# Shaping an antibody Fv against a bacterial cupin

The target is a bacterial cupin domain-containing protein.

Target sequence: MEKRNIFVHNIIESKEEVFEKIISDKNFFVERIISSGQRSAEGFWYNQEQSEWVIVLQGNAKIEFEDDVILELNVGDYVLIPPHKKHRVIETSQIEKTIWLAIHYFTDK

Starting Fv, numbered sequentially along each chain: VH: QVQLQQSGPDVVRPGVSVKISCKGSGYTSTDYLIHWVKQSHAKSLEWIGVINVDSGETKYNQKFKGKAAITVDKSSSTAYLELARLTSEDSAIYYCASGEDPDTLDYWGQGTSVTVSS VL: DIVLTQSPATLSVTPGDSVSLSCRASQTIGNILHWYQQKSHESPRLLIKYASTRVSGIPSRFSGSGSGTDFTLSINSVETEDFGMYFCQQYLGSTLTFGAGTKLELK

A model of the two together, with the target as the first chain:
Amino acid sequence: MEKRNIFVHNIIESKEEVFEKIISDKNFFVERIISSGQRSAEGFWYNQEQSEWVIVLQGNAKIEFEDDVILELNVGDYVLIPPHKKHRVIETSQIEKTIWLAIHYFTDK
Amino acid sequence: QVQLQQSGPDVVRPGVSVKISCKGSGYTSTDYLIHWVKQSHAKSLEWIGVINVDSGETKYNQKFKGKAAITVDKSSSTAYLELARLTSEDSAIYYCASGEDPDTLDYWGQGTSVTVSS
Amino acid sequence: DIVLTQSPATLSVTPGDSVSLSCRASQTIGNILHWYQQKSHESPRLLIKYASTRVSGIPSRFSGSGSGTDFTLSINSVETEDFGMYFCQQYLGSTLTFGAGTKLELK
């Protein structure tokens, strides 16, 4: 067994969010997301088949949902995004990297 | 070339506050960070906090919450560090610093000496 | 908070000696470790970023190595202008921290 640390990375600067799968299995995957002040492109929306539970571990963010709901997430805040709920990240911290942990899972039929 | 020019030294009595300025020049955009660092006479360096000049977003070392307030005047590219209710423990050199990356301190001001004397 | 422990506290050398300065982190920080020099009556100066990347204008006698928890700043053939304080710094966690420094001085 090897100890890993979710805060350890070598990302200096990126124009896009950086995704790393930590665990991948048949019905779910876990990923770390690192944001460097990115905002989603105008008109872009995530629309995914799986459920997503996501927590902010460092930094802060704002997630916009298709129904004009905006959630502000600080360290320790999490949200469960249902399948096909359109969402996008409209703001992430401008003073530090934002580190997210996301659990994606597929509900069995 | 990025340059950071700080205000001059202050000698103050205990219990008052001081406000130190840090004027930046040579930046290609207003989207940059200013950090504040305390250096005591024991030569140790302590990070006080950081501000994004464009957004005004701040983050503080928990140790300095209630002691320090970091602000910025975006139009003049000037950041400020205000220190409240000064004691002899606050006597130090205070630096502003800016990085090319969020976690590096590439450019440093000349330092501002604050002396708290009775 | 991530504690950075520097050793030795003082290093006395003769110009021309080669030296190594140690910085140890209280938890793994990858390569997010930076080195600064501070000469007497001057502001700190960034030397090495991300453990091993020398900043433009820094002499090639300075080099950095390490990852995880153990980091080293090496000075090959110390020159008289190299005397002063050396600090390591990280900002992986919520609080930016410095080591206590190593003083490089003339023997």
């Amino acid at each position: 067994m090897e100890k890993r640390n979710i805060f350890v990375h070598n990302i200096i600067e990126s124009k896009e969010e950086v995704f790393e799968k930590i665990i991948s299995d048949k019905n779910f995957f876990v990923e770390r997301i690192i944001s460097s002040g990115q905002r989603s492109a105008e008109g872009f929306w995530y629309n995914q088949e799986q459920s997503e539970w996501v927590i902010v571990l460092q930094g802060n963010a704002k997630i916009e949902f298709e129904d004009d709901v905006i959630l502000e997430l600080n360290v320790g805040d999490y949200v469960l995004i249902p399948p096909h709920k359109k969402h996008r990240v409209i703001e992430t911290s401008q003073i530090e990297k934002t580190i997210w942990l996301a659990i994606h899972y597929f509900t069995d039929k | 070339q990025v340059q950071l020019q700080q205000s001059g030294p202050d000698v103050v009595r205990p219990g008052v506050s001081v406000k130190i300025s840090c004027k930046g020049s040579g930046y290609t955009s207003t989207d940059y960070l200013i950090h504040w660092v305390k250096q005591s006479h024991a030569k140790s360096l302590e990070w006080i906090g950081v501000i994004n000049v464009d957004s005004g977003e701040t983050k503080y070392n928990q140790k300095f919450k209630g002691k320090a307030a970091i602000t910025v005047d975006k139009s003049s590219s000037t950041a400020y560090l205000e220190l409240a209710r000064l004691t002899s423990e606050d006597s130090a050199i205070y630096y502003c610093a800016s990085g090319e990356d969020p976690d590096t301190l590439d450019y440093w001001g000349q330092g501002t000496s604050v002396t708290v004397s009775s | 908070d991530i504690v950075l422990t520097q050793s030795p506290a003082t290093l006395s050398v003769t110009p021309g000696d080669s030296v190594s300065l140690s910085c140890r982190a209280s938890q793994t920080i990858g390569n997010i470790l930076h080195w600064y020099q501070q000469k007497s009556h001057e502001s700190p100066r960034l030397l090495i970023k991300y453990a091993s990347t020398r900043v433009s204008g820094i002499p090639s006698r300075f080099s950095g190595s390490g990852s995880g928890t153990d980091f080293t700043l090496s000075i090959n053939s110390v020159e008289t202008e190299d005397f002063g304080m050396y600090f390591c710094q990280q900002y992986l966690g919520s609080t930016l921290t410095f080591g206590a420094g190593t003083k490089l001085e003339l023997k």

All structures and shifts in binding here are computed, and none has been checked by experiment.

## The VH loops and their neighbours

Step 1 makes three VH changes: N to S at position 52, P to M at 102, and D to E at 103. VH N52 packs on the target's Q94 and hydrogen-bonds to its backbone, VH P102 grazes target I95, and VH D103 has no steady partner. Does predicted binding survive intact?

Result: Yes, and it improves, making this design the incumbent. VH S52 hydrogen-bonds to target Q94, VH M102 lies against target S36 and Q94 through K97, and VH E103 forms a salt bridge with K97. Longer reach from CDR-H3 plausibly helps, though no single change can be credited.

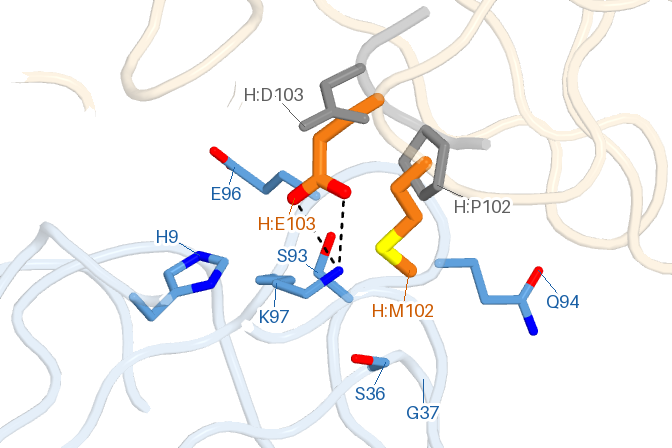
VH P to M at 102 and D to E at 103 near target S36, Q94, E96 and K97, with old side chains gray, new ones orange and the target blue. In every panel, a dashed line is a polar contact in that particular model; the description keeps to bonds found in a majority of the models.

Step 2 changes S to M at VH position 52, replacing the hydrogen-bond partner of target Q94. Does this help, hurt or leave the prediction alone?

Result: It hurts. Methionine packs on Q94 without the bond, and VL Y50 loses its hydrogen bond to the backbone of target I12. The long side chain may be too bulky here.

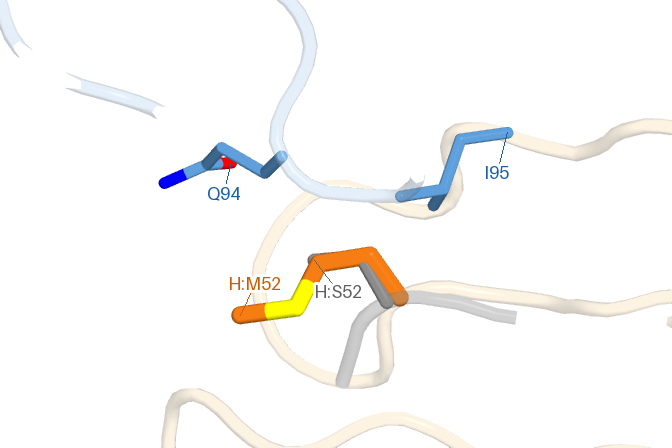
VH S to M at 52, beside target Q94 and I95.

Step 3 changes L to Y at VH 33, E to D at VH 103, and N to A at VL 31. The old residues touch target I95, K97 and N10, respectively. What happens to predicted affinity?

Result: It falls. VH Y33 only skims target Q94 and I95, and the shorter VH D103 loses the salt bridge, although VL A31 hydrogen-bonds to target N10 through backbone. Either loss could matter.

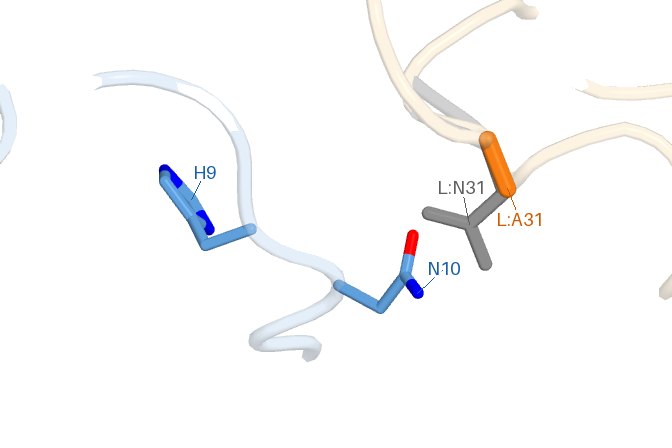
VL N to A at 31, beside target H9 and N10.

## The CDR2 loops of both chains

Step 4 changes Y to T at VL position 50, where tyrosine packs on target I12 and bonds to its backbone. Does modelled binding hold up?

Result: Yes, it improves, and the change is kept. Threonine hardly reaches I12, but VH D101 and E103 now pack there, and VL I32 meets target N10. Removing the ring probably lets the neighbouring loops settle closer.

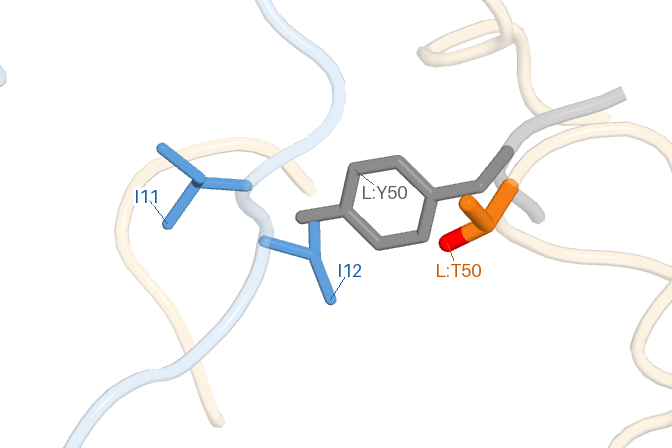
VL Y to T at 50, beside target I11 and I12.

Step 5 changes V to P at VH position 53, which has no steady target contact. Is the predicted effect helpful, harmful or neutral?

Result: Neutral, so the incumbent stays. Proline makes no lasting contact either, and the loop apparently tolerates its rigidity.

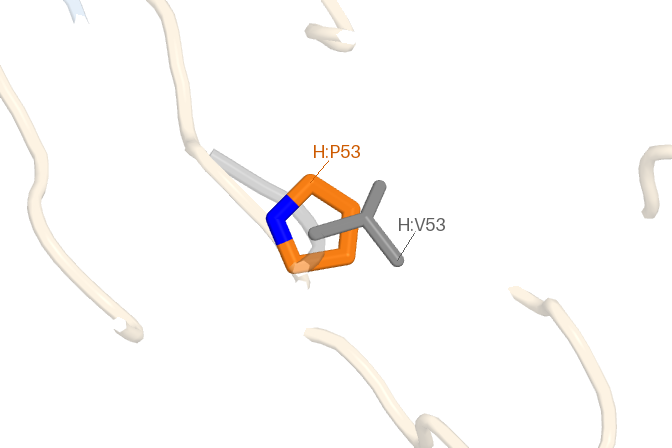
VH V to P at 53, with no target residue close enough to draw.

Step 6 makes three VL changes: I to V at position 32, T to Y at 50, and V to I at 55. VL I32 packs on target N10 and I12, VL T50 brushes I12, and VL V55 has no steady contact. What does this do to computed affinity?

Result: It lowers it. VL V32 shifts to target H9, VL I55 remains unengaged, and VL Y50 takes target I12 back from VH D101 and E103. This fits step 4, though the trimmed position 32 may share the blame.

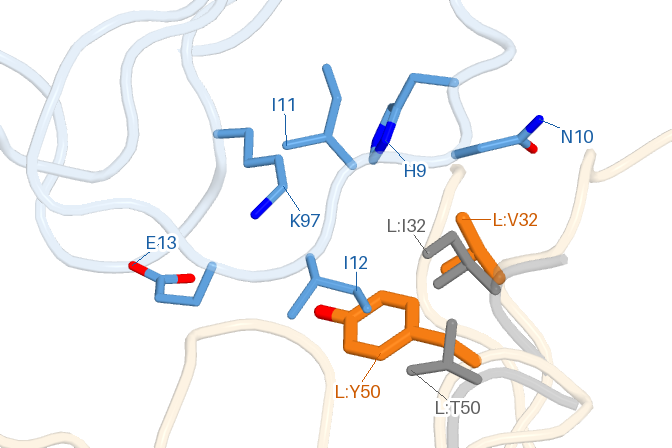
VL I to V at 32 and T to Y at 50, near target H9, N10 and I12.

Step 7 changes S to N at VH position 55, which lightly touches target Q94. Does predicted binding come through intact?

Result: Yes, about the same, and the incumbent stands. Asparagine only brushes target E91 and Q94, probably too lightly to matter.

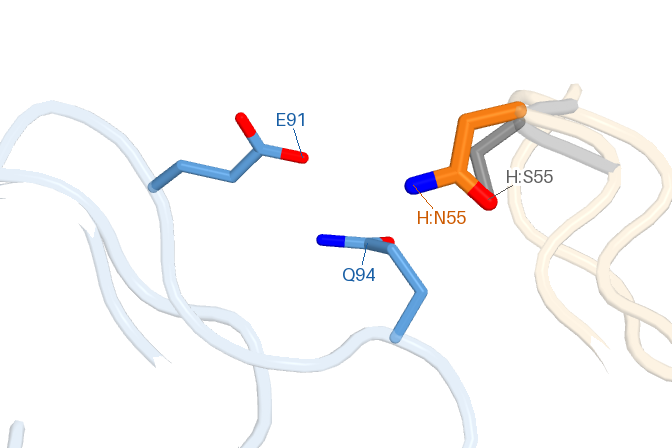
VH S to N at 55, beside target E91 and Q94.

## CDR-L3 and the surrounding loops

Step 8 changes D to E at VH 54, Y to Q at VL 91, and L to A at VL 92. VH D54 has no steady contact, VL Y91 grazes target I95 and E96, and VL L92 packs on target F7, V8 and H9. Does the prediction gain, suffer or hold?

Result: It suffers. VH E54 and VL Q91 find no steady partner, and VL A92 barely reaches target F7 and Q58. Lost hydrophobic packing is a likely contributor.

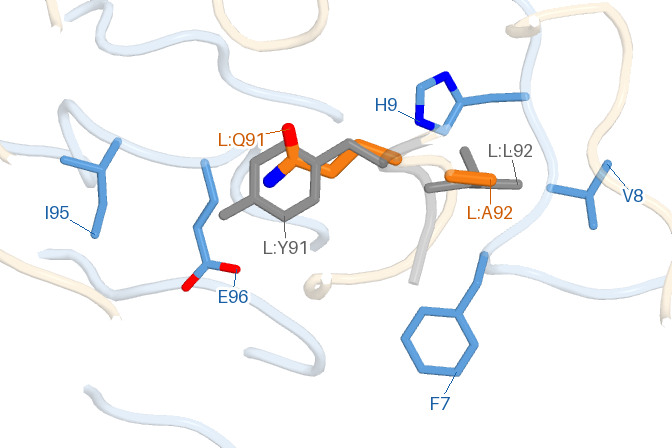
VL L to A at 92 and Y to Q at 91, near target F7, V8, H9, I95 and E96.

Step 9 changes E to A at VH 57, M to V at VH 102, and L to S at VL 92. VH E57 hydrogen-bonds to target N60, S93 and the Q94 backbone. VH M102 covers target S36 and Q94 through K97, while VL L92 covers F7 through H9. Where does predicted affinity go?

Result: Far down. The complex can no longer be modelled with confidence, so new contacts cannot be read. Shortening three well-connected side chains together probably removes too much support.

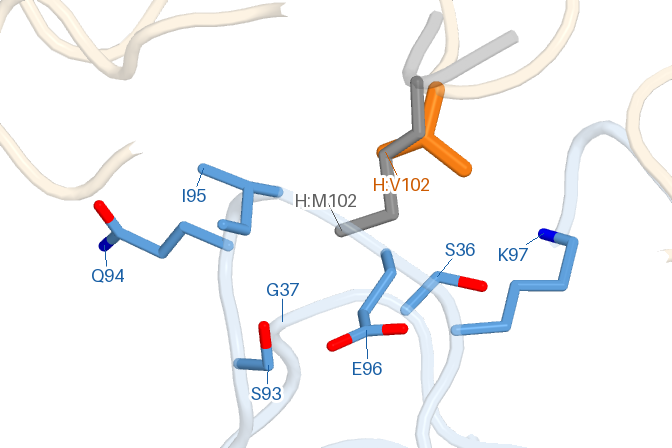
VH M to V at 102, near target S36 and Q94 through K97.

Step 10 changes D to T at VH position 54, a residue without a steady target partner. Is modelled binding preserved?

Result: Yes, essentially unchanged, and the incumbent remains. Threonine also stays unengaged, suggesting that the charge here matters little.

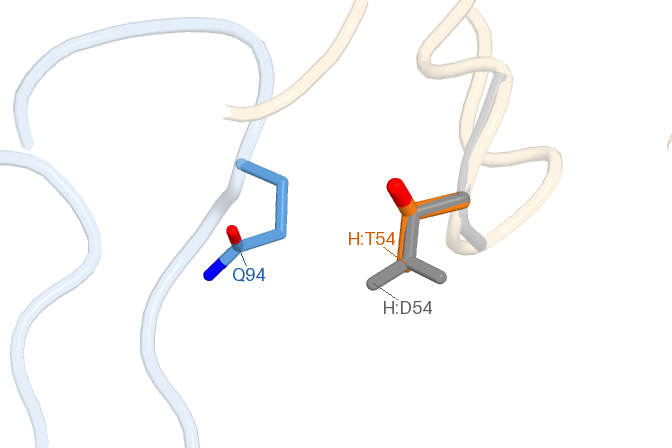
VH D to T at 54, near target Q94.

Step 11 changes G to Y at VL position 30, where glycine skims target V8, H9 and N10. Is that predicted to help, hurt or do neither?

Result: It hurts badly. Tyrosine packs on V8 and H9, but VL N31 loses both its packing and its backbone hydrogen bond with target N10. The loop may need glycine's small size or flexibility to lie close.

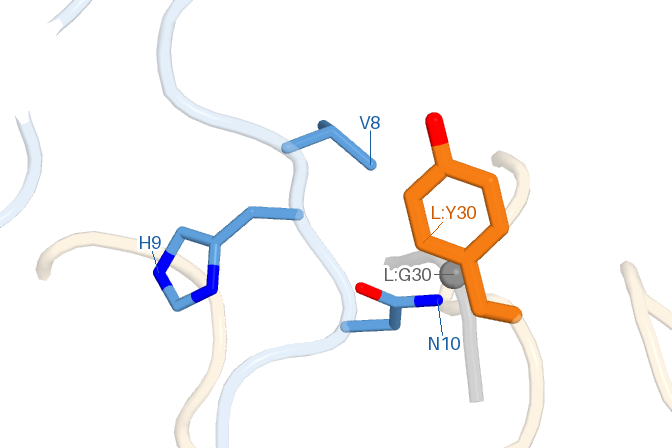
VL G to Y at 30, beside target V8, H9 and N10.

## Around the target's F7 and I95

Step 12 changes L to Y at VH position 33, this time alone. The leucine packs on target I95. How does computed affinity respond?

Result: It drops sharply. Tyrosine makes only glancing contact with target Q94 and I95. Its rigid ring seems a poorer match for I95 than branched leucine, and may also have contributed to the loss in step 3.

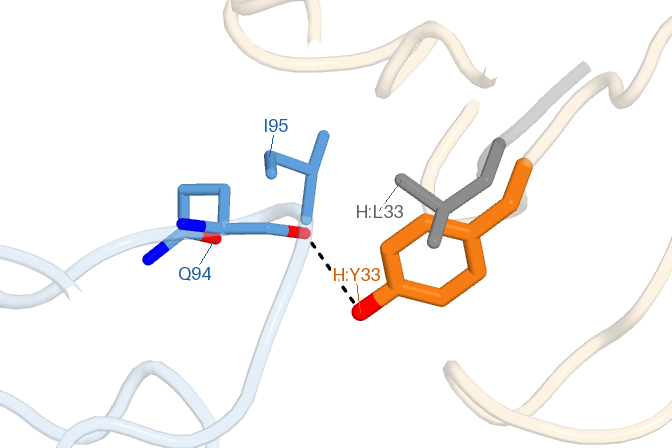
VH L to Y at 33, beside target Q94 and I95.

Step 13 changes G to L at VL position 93, which has no steady target contact. Does predicted binding survive?

Result: Yes, and it improves, giving a new incumbent. Leucine packs on target F7, VL Y91 bonds to the backbone of target I95, and VL S94 bonds to target E96. These gains apparently outweigh losing the salt bridge from VH K59 to E96 and the contact of VL L92 with target H9.

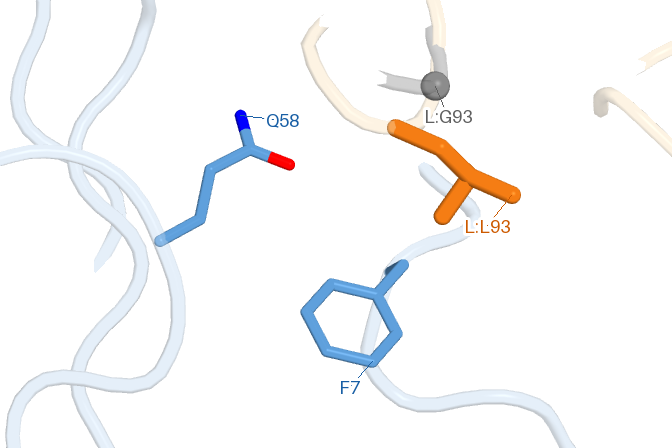
VL G to L at 93, beside target F7 and Q58.

Step 14 changes V to I at VH position 50, which packs on target I95. Would the prediction rate this helpful, harmful or neutral?

Result: Neutral, and valine stays. Isoleucine packs on I95 while VH L33 loses its hold there, so one contact seems to replace another.

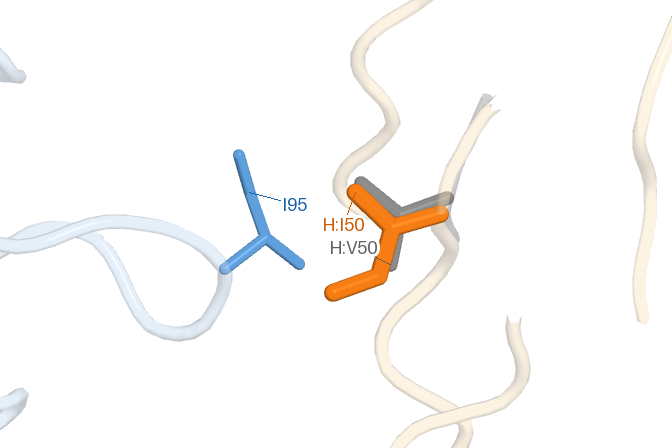
VH V to I at 50, beside target I95.

Step 15 changes E to G at VH position 57. The glutamate bonds to target N60, S93 and the Q94 backbone, and packs on S93 and I95. What becomes of predicted affinity?

Result: It falls. Glycine barely reaches target I95, and VH V50, VH K59 and VL Y91 lose their contacts with it too. VL S94 gains a bond to target Q58, evidently not enough. Glutamate probably positions this whole patch.

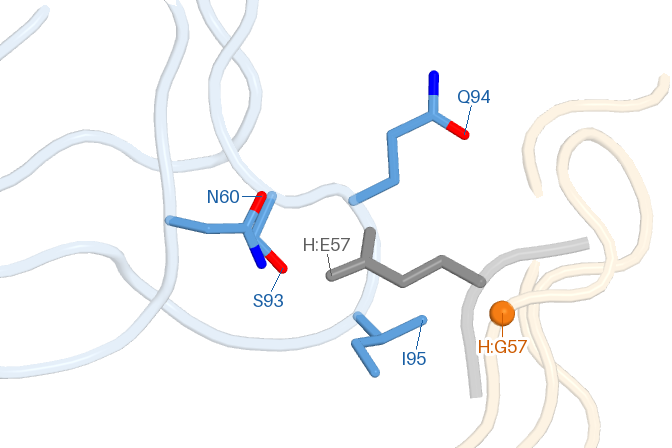
VH E to G at 57, near target N60, S93, Q94 and I95.

Step 16 changes S to A at VH position 52, which by now only brushes target Q94 and I95. Does modelled binding stay intact?

Result: Yes, about level, so serine is retained. Alanine brushes the same residues. Together with step 2, this suggests that small size matters more than the hydroxyl.

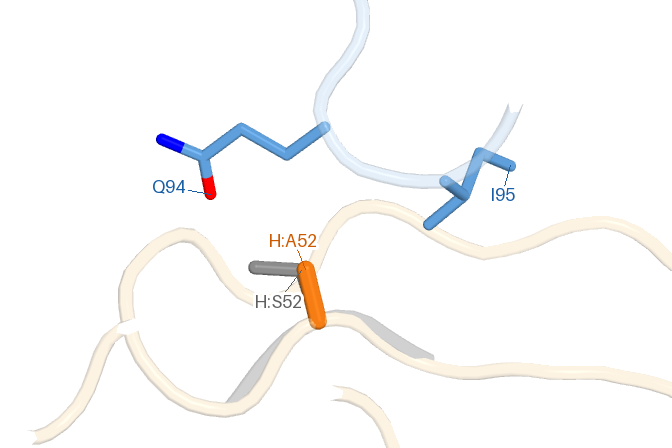
VH S to A at 52, beside target Q94 and I95.

## What this target wants

The best design comes from step 13 and is predicted to bind far better than the start. It carries VH S52, M102 and E103 with VL T50 and L93.

Final sequence: VH: QVQLQQSGPDVVRPGVSVKISCKGSGYTSTDYLIHWVKQSHAKSLEWIGVISVDSGETKYNQKFKGKAAITVDKSSSTAYLELARLTSEDSAIYYCASGEDMETLDYWGQGTSVTVSS VL: DIVLTQSPATLSVTPGDSVSLSCRASQTIGNILHWYQQKSHESPRLLIKTASTRVSGIPSRFSGSGSGTDFTLSINSVETEDFGMYFCQQYLLSTLTFGAGTKLELK

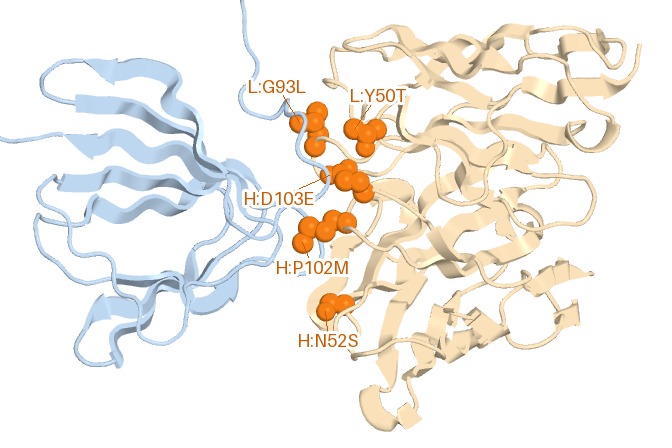
The final complex, with the target pale blue, the binder pale orange and side chains that differ from the start as orange spheres.

The predictions favor a grip on two stretches of target loop. At target S93 through K97, they favor aliphatic side chains around I95, namely VH L33, V50 and M102. VH E57 supplies hydrogen bonds, VH E103 reaches target K97, and VL Y91 and S94 bond to the target's I95 backbone and E96.

At target F7 through I12, they favor leucines at VL 92 and 93, close contact from VL N31 and I32, and room to approach: glycine at VL 30 and threonine at VL 50.

They disfavor tyrosine at VH 33, VL 30 or VL 50, methionine at VH 52, and stripping the side chain from VH 57. Single changes at VH 53 through 55 make little predicted difference.